Side-chain edits to a minibinder against a DUF2914 domain

The site on this target, a DUF2914 domain-containing protein from Streptosporangiales, mixes nonpolar and charged side chains across its strands and neighboring loops. A binder has to cover the greasy parts while accommodating polar groups that would otherwise sit comfortably in water. The starting design is a helical minibinder of 90 residues that meets this surface mainly through helices 1 and 5. All structures and binding outcomes here are computed predictions, with nothing measured.

Target sequence: MPEVRGTGRGLQAWGLMMTRERYPPLRAGQDLKIVWRVTGSGPLRLTAFDPGGAEHDVVWGPEAHGGSSFKRPGDEWGAGYRLGEPGCWRLRLARGAATADVWLRVAT

Starting binder sequence: QSLYEQLYYLFAFAFAEGDKMVKAFDKIAKEVLPKEVAEEISKKLKKGDLDAEKIAKLIISKVDEKIILKFLKKIMDELYDRIEKRMKKQ

Co-folded model of the target and the binder:
Amino acid sequence: MPEVRGTGRGLQAWGLMMTRERYPPLRAGQDLKIVWRVTGSGPLRLTAFDPGGAEHDVVWGPEAHGGSSFKRPGDEWGAGYRLGEPGCWRLRLARGAATADVWLRVAT
Amino acid sequence: QSLYEQLYYLFAFAFAEGDKMVKAFDKIAKEVLPKEVAEEISKKLKKGDLDAEKIAKLIISKVDEKIILKFLKKIMDELYDRIEKRMKKQ
């Protein structure tokens, strides 16, 4: 189960990615759950930008988790994604003005 | 990725899924793992001690690799099924 790390300003983020099929690569249309650890406080916003730059909502979430054994700073959240286009996607996490991005390559 | 790391991340993910997955974890542990190990894990889960690192270390130290791989697969299958059901509801 791969771990990814966000890059940005004022926000640190780590994600555990889970899908039934082998990773890498992610495949277009594949069901994807990510468990995020995110620093800061307040409501978390999650957006997926497709290879063309269009915004997509998460399938579900963000859902706050209680009690966690995933050892990274911050609080824990779960979300479901479906990345429908092949190419480079940008997953954005935002809390107030603070943001972090994770880039994921998606294969056909 | 070492076997320990596979167990650690899988358990962390499973415990984050929610109470129903924790109960499934307990049931699968009792079905697959040696009785003494499964009971020790069950006691931790009942106390709300959802420490994936501690549980993974316990299993690595006391359980034969063949049984560990069987347990890992059953937990993975249960977790994937729950994730897929959630995705279809949306």

Each variant edits the parent sequence, meaning the best binder so far, and is compared with it.

The first edit is Tyr9Leu, in helix 1, where the tyrosine hydrogen-bonds to target Glu3 and rests against target Leu16. The variant is predicted to bind better and becomes the parent sequence. The leucine only grazes target Met1 and Leu16, while binder Met87 gains a backbone hydrogen bond to target Arg82. The thinner local contacts do not explain the improvement, though a smaller side chain may let the binder settle differently.

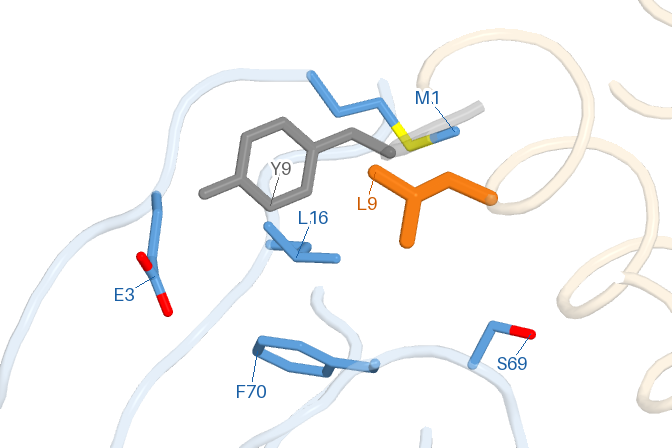
Tyr9Leu near target Met1, Glu3 and Leu16, with the old side chain in gray, the new one in orange and target residues in blue. In every panel, a dashed line is a polar contact in that particular model; the discussion ignores those that don't recur across predictions.

Ile83Tyr changes a helix 5 residue that lies against target Lys33. Predicted binding is worse, so isoleucine stays. The tyrosine touches target Met18 and Lys33 and hydrogen-bonds to the latter, but binder Leu79 loses target Met18 and binder Met87 loses target Tyr81. The ring may make its contacts at its neighbors' expense.

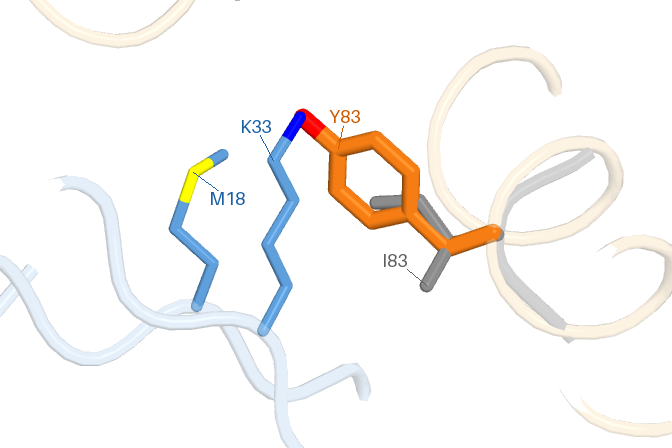
Ile83Tyr beside target Met18 and Lys33.

Ala12Ile + Phe13Met + Leu50Lys alters helix 1 and a loop. Binder Ala12 brushes target Ser68 and Ser69, binder Phe13 covers target Met1, Leu16, Met18 and Val35, and the loop leucine has no steady contact. This combination is predicted to bind better, and all three edits carry forward. The isoleucine lightly meets target Leu16 and Ser69, the methionine rests on target Met18, and the lysine hydrogen-bonds to the backbone of target Gly67 and, through its own backbone, to target Ser69. A new loop attachment or a more flexible residue at position 13 could be responsible, but their shares cannot be separated.

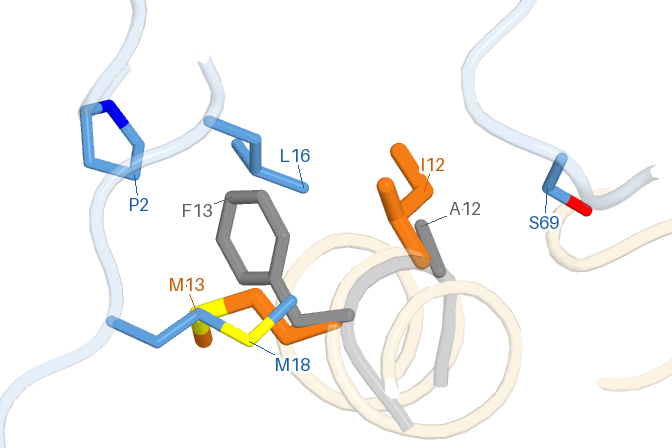
Phe13Met and Ala12Ile near target Leu16, Met18 and Ser69, with the old binder laid onto the new pose.

Tyr80Lys replaces a helix 5 ring that lies on target Thr19 and Arg20 and hydrogen-bonds to the threonine's backbone. The variant is predicted to bind far worse. The lysine touches target Arg20 and bonds to its backbone, but binder Asp77 loses its salt bridge to that arginine, and binder Lys50 loses its bond to target Ser69. Removing the ring and placing a positive charge beside arginine probably both hurt.

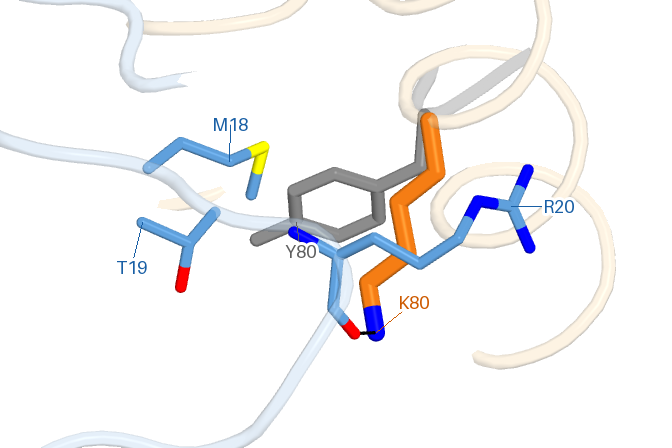
Tyr80Lys beside target Met18, Thr19 and Arg20.

Tyr80Thr exchanges the same ring on target Thr19 and Arg20 for a small polar side chain. Modelled binding is worse, and tyrosine remains. Threonine touches and hydrogen-bonds to target Arg20, yet the same two links from binder Asp77 and Lys50 disappear. A hydrogen bond seems a poor substitute for the ring's broad surface.

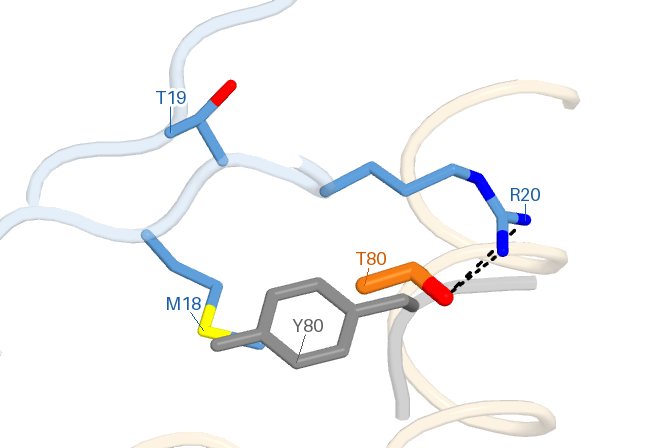
Tyr80Thr with target Met18, Thr19 and Arg20.

In helix 1, Met13Tyr edits the residue resting on target Met18. The prediction is for worse binding. Tyrosine reaches target Leu16, Met18 and Val35 and hydrogen-bonds to the backbone of target Met17. These richer contacts do not account for the decline; perhaps a rigid ring fits less easily than a flexible chain.

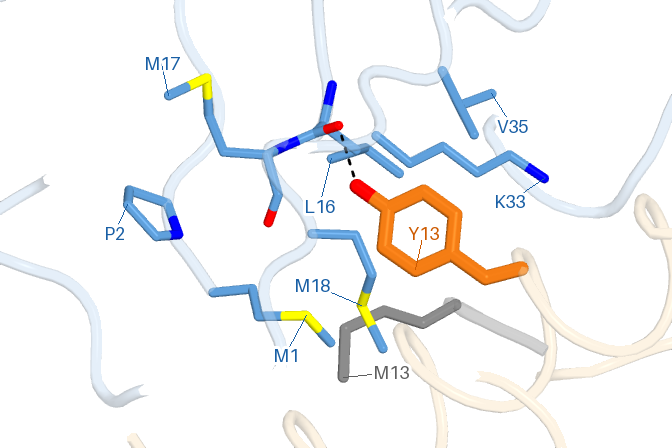
Met13Tyr among target Leu16, Met17, Met18 and Val35.

Met13Glu + Ala16Ile + Glu84Asp changes two helix 1 residues, touching target Met18 and Val35 respectively, and a helix 5 glutamate paired with target Arg20. This variant is expected to bind far worse. The new glutamate still meets target Met18, the isoleucine lies against target His65 and Ser68, and the aspartate keeps the salt bridge but sits near the like charge of target Asp31. Charge against a nonpolar surface, added bulk and repulsion are all plausible costs.

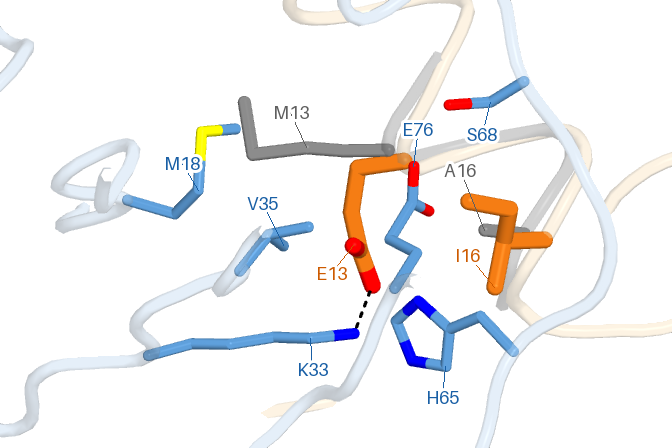
Ala16Ile and Met13Glu near target Met18, Val35, His65 and Ser68, with the old binder laid onto the new pose.

Met13Ile swaps the chain on target Met18 for a branched one of similar size. Predicted binding is far worse, so methionine is kept. Isoleucine contacts target Met1, Leu16, Met18 and Val35, while binder Leu9, Ala16 and Lys50 lose their links to target Met1, Val35 and Ser69, respectively. Taken with the tyrosine result, this suggests that an unbranched, adaptable side chain lets helix 1 seat more favorably.

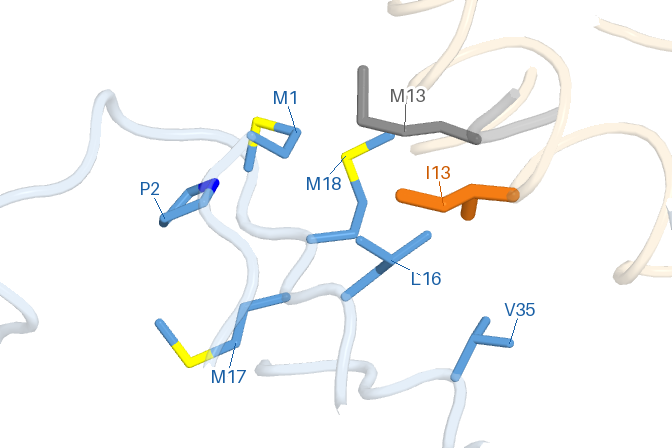
Met13Ile among target Met1, Leu16, Met18 and Val35.

Ile12Val + Ala52Lys + Arg86Glu spans helices 1, 4 and 5. The isoleucine skims target Leu16 and Ser69, the alanine's backbone bonds to target Ser69, and the arginine lies on target Trp60 while pairing with target Glu63. Together the edits give far worse predicted binding. Valine keeps the light contacts, lysine touches target Ser69, and glutamate stays on target Trp60 without the salt bridge. Binder Lys50 also loses its bond to target Ser69. The charge reversal is a likely cause, though it is not isolated.

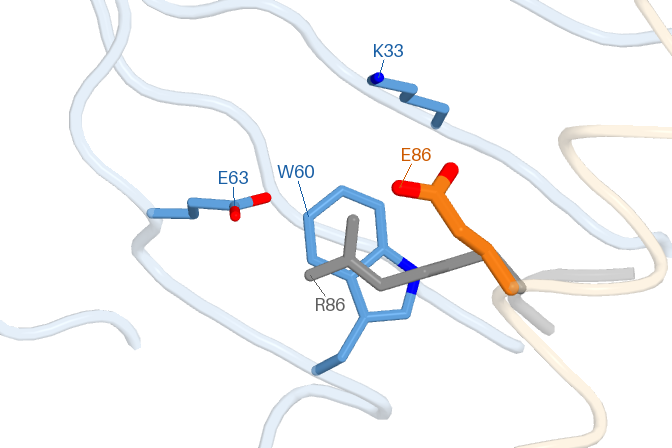
Arg86Glu near target Lys33, Trp60 and Glu63.

Glu17Tyr + Asp77Ala + Arg86Val edits residues in helices 1 and 5 that form salt bridges with target Lys33, Arg20 and Glu63, respectively. The result is predicted to bind far worse. Tyrosine leans on target Lys33, alanine scarcely reaches target Arg20, and valine touches target Trp60. All three charge pairs are gone, which probably explains the drop without showing which matters most.

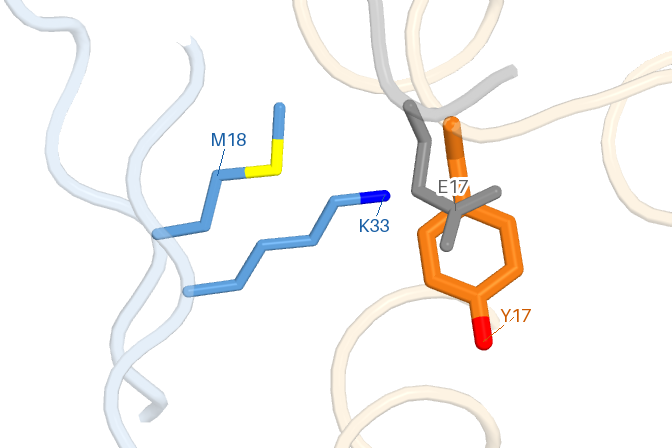
Glu17Tyr beside target Met18 and Lys33.

Glu17Gln changes only the helix 1 glutamate, which holds target Lys33 through packing, a backbone hydrogen bond and a salt bridge. Computed binding is worse. Glutamine still touches and hydrogen-bonds to that lysine. Since the two side chains have nearly the same shape, the negative charge itself appears useful.

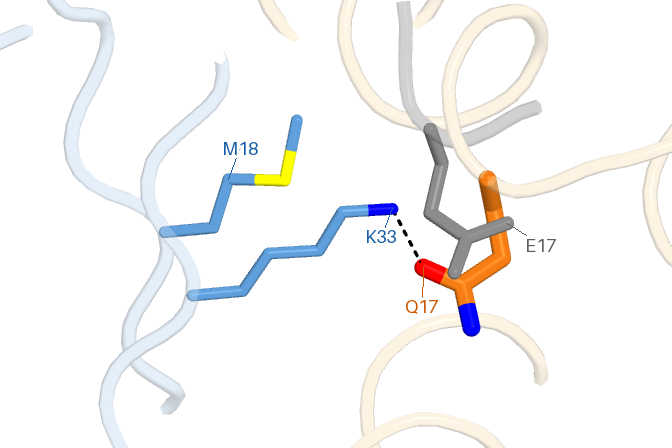
Glu17Gln beside target Met18 and Lys33.

Tyr80Phe removes the hydroxyl from the ring that covers target Thr19 and Arg20 and bonds to the threonine's backbone. The variant is predicted to bind far better and becomes the parent sequence. Phenylalanine gives up the hydrogen bond and lies across target Met18, Thr19 and Arg20. Binder Ile12 also settles onto target Leu16 and Ser69, and binder Glu84 onto target Asp31. The hydroxyl may have constrained the ring's placement, or cost more to pull from water than its bond repaid.

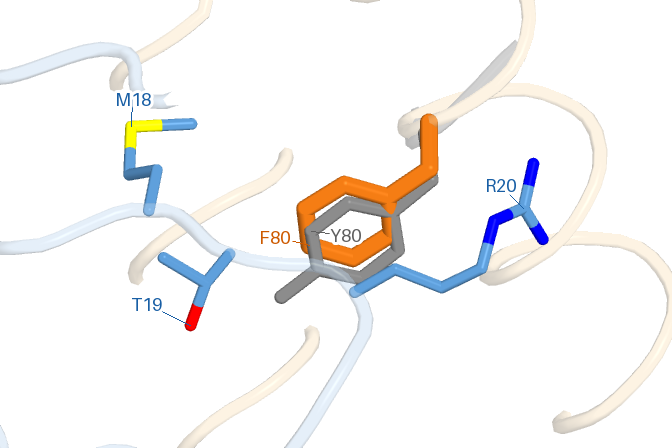
Tyr80Phe with target Met18, Thr19 and Arg20.

Leu9Tyr + Met13Phe + Phe80Tyr restores three starting residues. In the parent sequence, the leucine grazes target Pro2, the methionine meets target Met18, and the phenylalanine covers target Met18 through Arg20. Binding is predicted to be far worse. The two helix 1 rings spread over more of the target, including its Met1 and Leu16, and binder Tyr80 regains its bond to target Thr19. However, binder Glu17 loses its packing and backbone bond with target Lys33. The hydroxyl at position 80 probably contributes, given the preceding variant, and crowding along helix 1 may add to it.

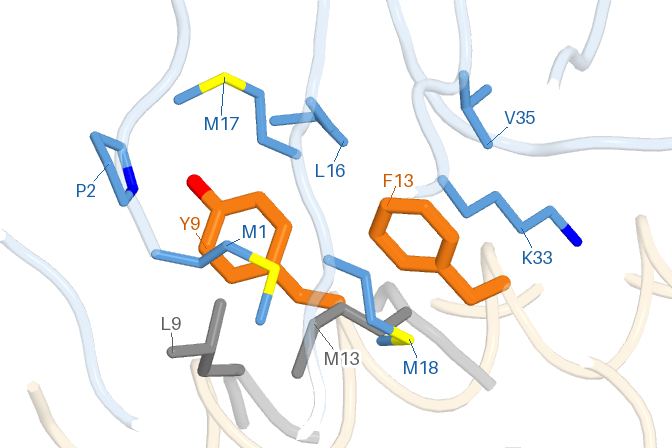
Met13Phe and Leu9Tyr near target Met1, Leu16, Met18, Lys33 and Val35.

Phe80His puts a different ring on target Met18, Thr19 and Arg20. Modelled binding is far worse, and phenylalanine stays. Histidine touches the same three residues, but binder Glu17 loses contacts with target Lys33 and binder Lys50 loses its bond to target Gly67. A smaller, polar ring apparently suits this patch less, consistent with phenylalanine outdoing tyrosine, threonine and lysine.

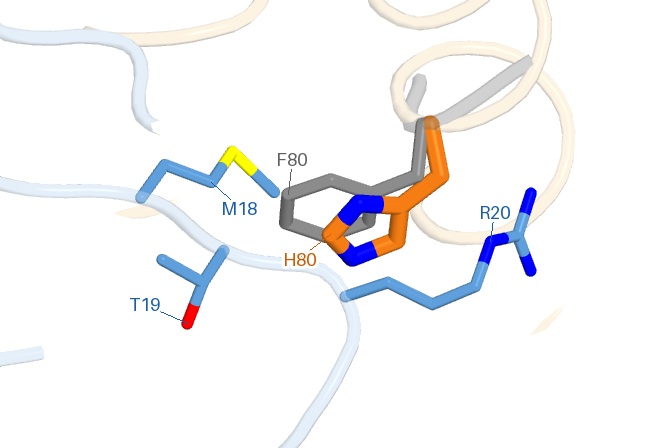
Phe80His against target Met18, Thr19 and Arg20.

Arg86Lys edits the helix 5 residue that rests on target Trp60 and pairs with target Glu63. This variant is predicted to bind far worse. Lysine keeps both interactions, and binder Glu84 loses its packing against target Asp31, so the contacts hardly explain so large a change. Arginine's flat, spread-out charged group may suit the tryptophan and glutamate better than a compact amine does.

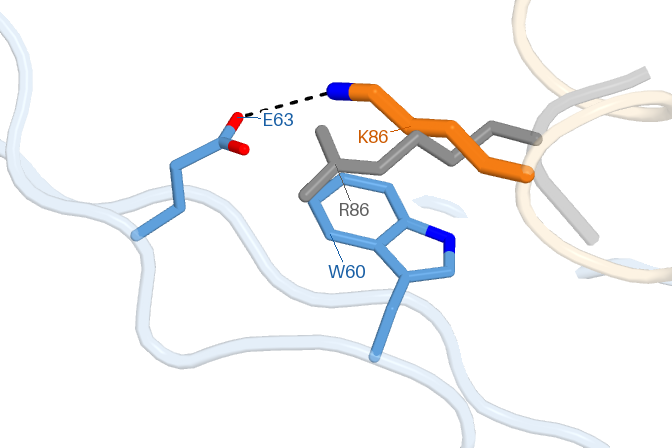
Arg86Lys with target Trp60 and Glu63.

Ala16Leu enlarges a helix 1 residue that sits against target Val35. Far worse binding is predicted. The leucine keeps that contact and reaches target Ser68, but binder Ile12 loses its packing on target Leu16 and Ser69, and binder Glu17 loses its backbone bond to target Lys33. The extra bulk probably props the helix away from the surface.

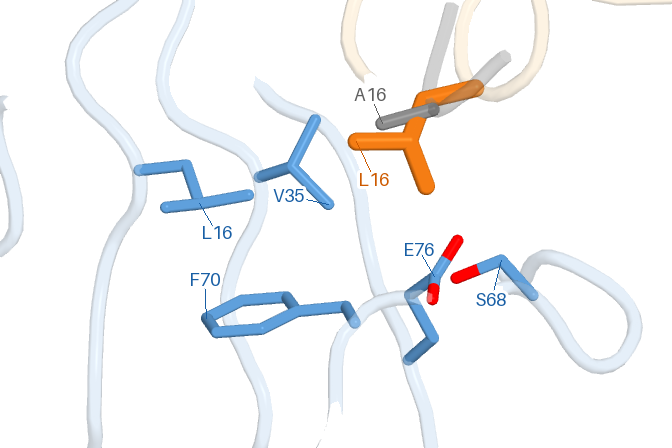
Binder edit Ala16Leu near target Leu16, Val35 and Ser68.

Gln1Tyr + Phe15Asn + Glu84Ala changes the terminal glutamine bonded to target Arg22, a helix 1 ring brushing target Ser68 and Ser69, and the helix 5 glutamate that pairs with target Arg20 beside target Asp31. The combination is expected to bind far worse. Tyrosine meets target Pro2 and Arg22, with a backbone bond to the latter, while asparagine and alanine only skim target Ser68 and Asp31, respectively. Helix 1 gains contacts with target Met1 but loses some with target Val35 and Lys33. Either that shift or the missing salt bridge could be responsible.

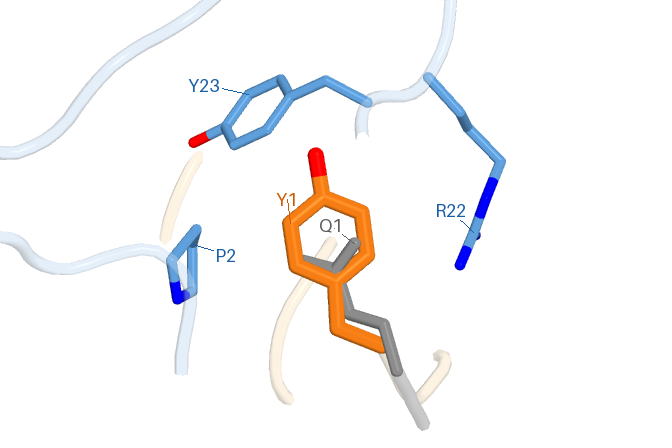
Gln1Tyr near target Pro2, Arg22 and Tyr23, with the old binder laid onto the new pose.

Lys50Arg edits the loop residue that hydrogen-bonds to the backbone of target Gly67. Predicted binding is about the same, and the parent sequence is retained. The arginine bonds through its own backbone to target Ser69, and binder Met87 loses contact with target Tyr81. One loop hydrogen bond may roughly replace the other.

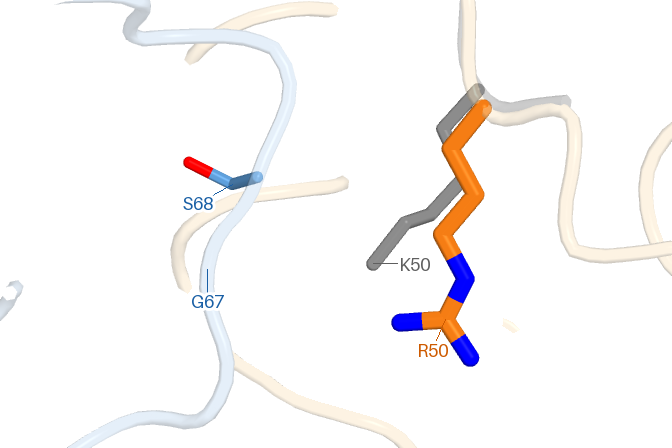
Lys50Arg beside target Gly67 and Ser68.

The best design overall carries Tyr9Leu + Ala12Ile + Phe13Met + Leu50Lys + Tyr80Phe. It is predicted to bind far better than the starting design, and its interface is modelled with confidence.

Final binder sequence: QSLYEQLYLLFIMAFAEGDKMVKAFDKIAKEVLPKEVAEEISKKLKKGDKDAEKIAKLIISKVDEKIILKFLKKIMDELFDRIEKRMKKQ

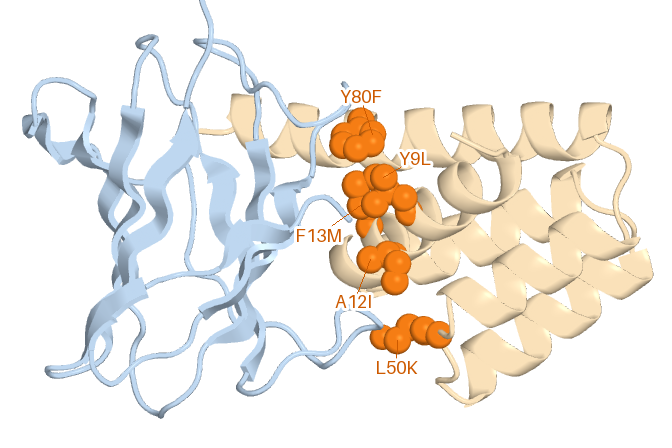
The whole final complex, with the target in pale blue, the binder in pale orange and side chains that differ from the start as orange spheres.

Against this target, the predictions favor nonpolar packing bordered by matched charges. On binder helix 5, the clearest preference is a nonpolar ring, phenylalanine, at position 80 over target Met18, Thr19 and Arg20. They also favor isoleucine over tyrosine at 83, and arginine at 86 against target Trp60 and Glu63. Binder Asp77, Asp81 and Glu84 pair with target Arg20, and binder Met87 and Gln90 extend the interface around target Val59, though none of these five is tested alone.

On binder helix 1, the predictions favor leucine over tyrosine at 9, flexible methionine at 13, small alanine at 16, and a negative charge at 17 facing target Lys33. Binder Ile12 adds packing whose separate worth is unknown, and loop position 50 accepts lysine or arginine. They disfavor polar side chains at 80, rings or branching at 13, bulk at 16 and the removal of salt bridges. Extra contacts at one residue are a poor guide here, because they often come with lost contacts elsewhere on the binder.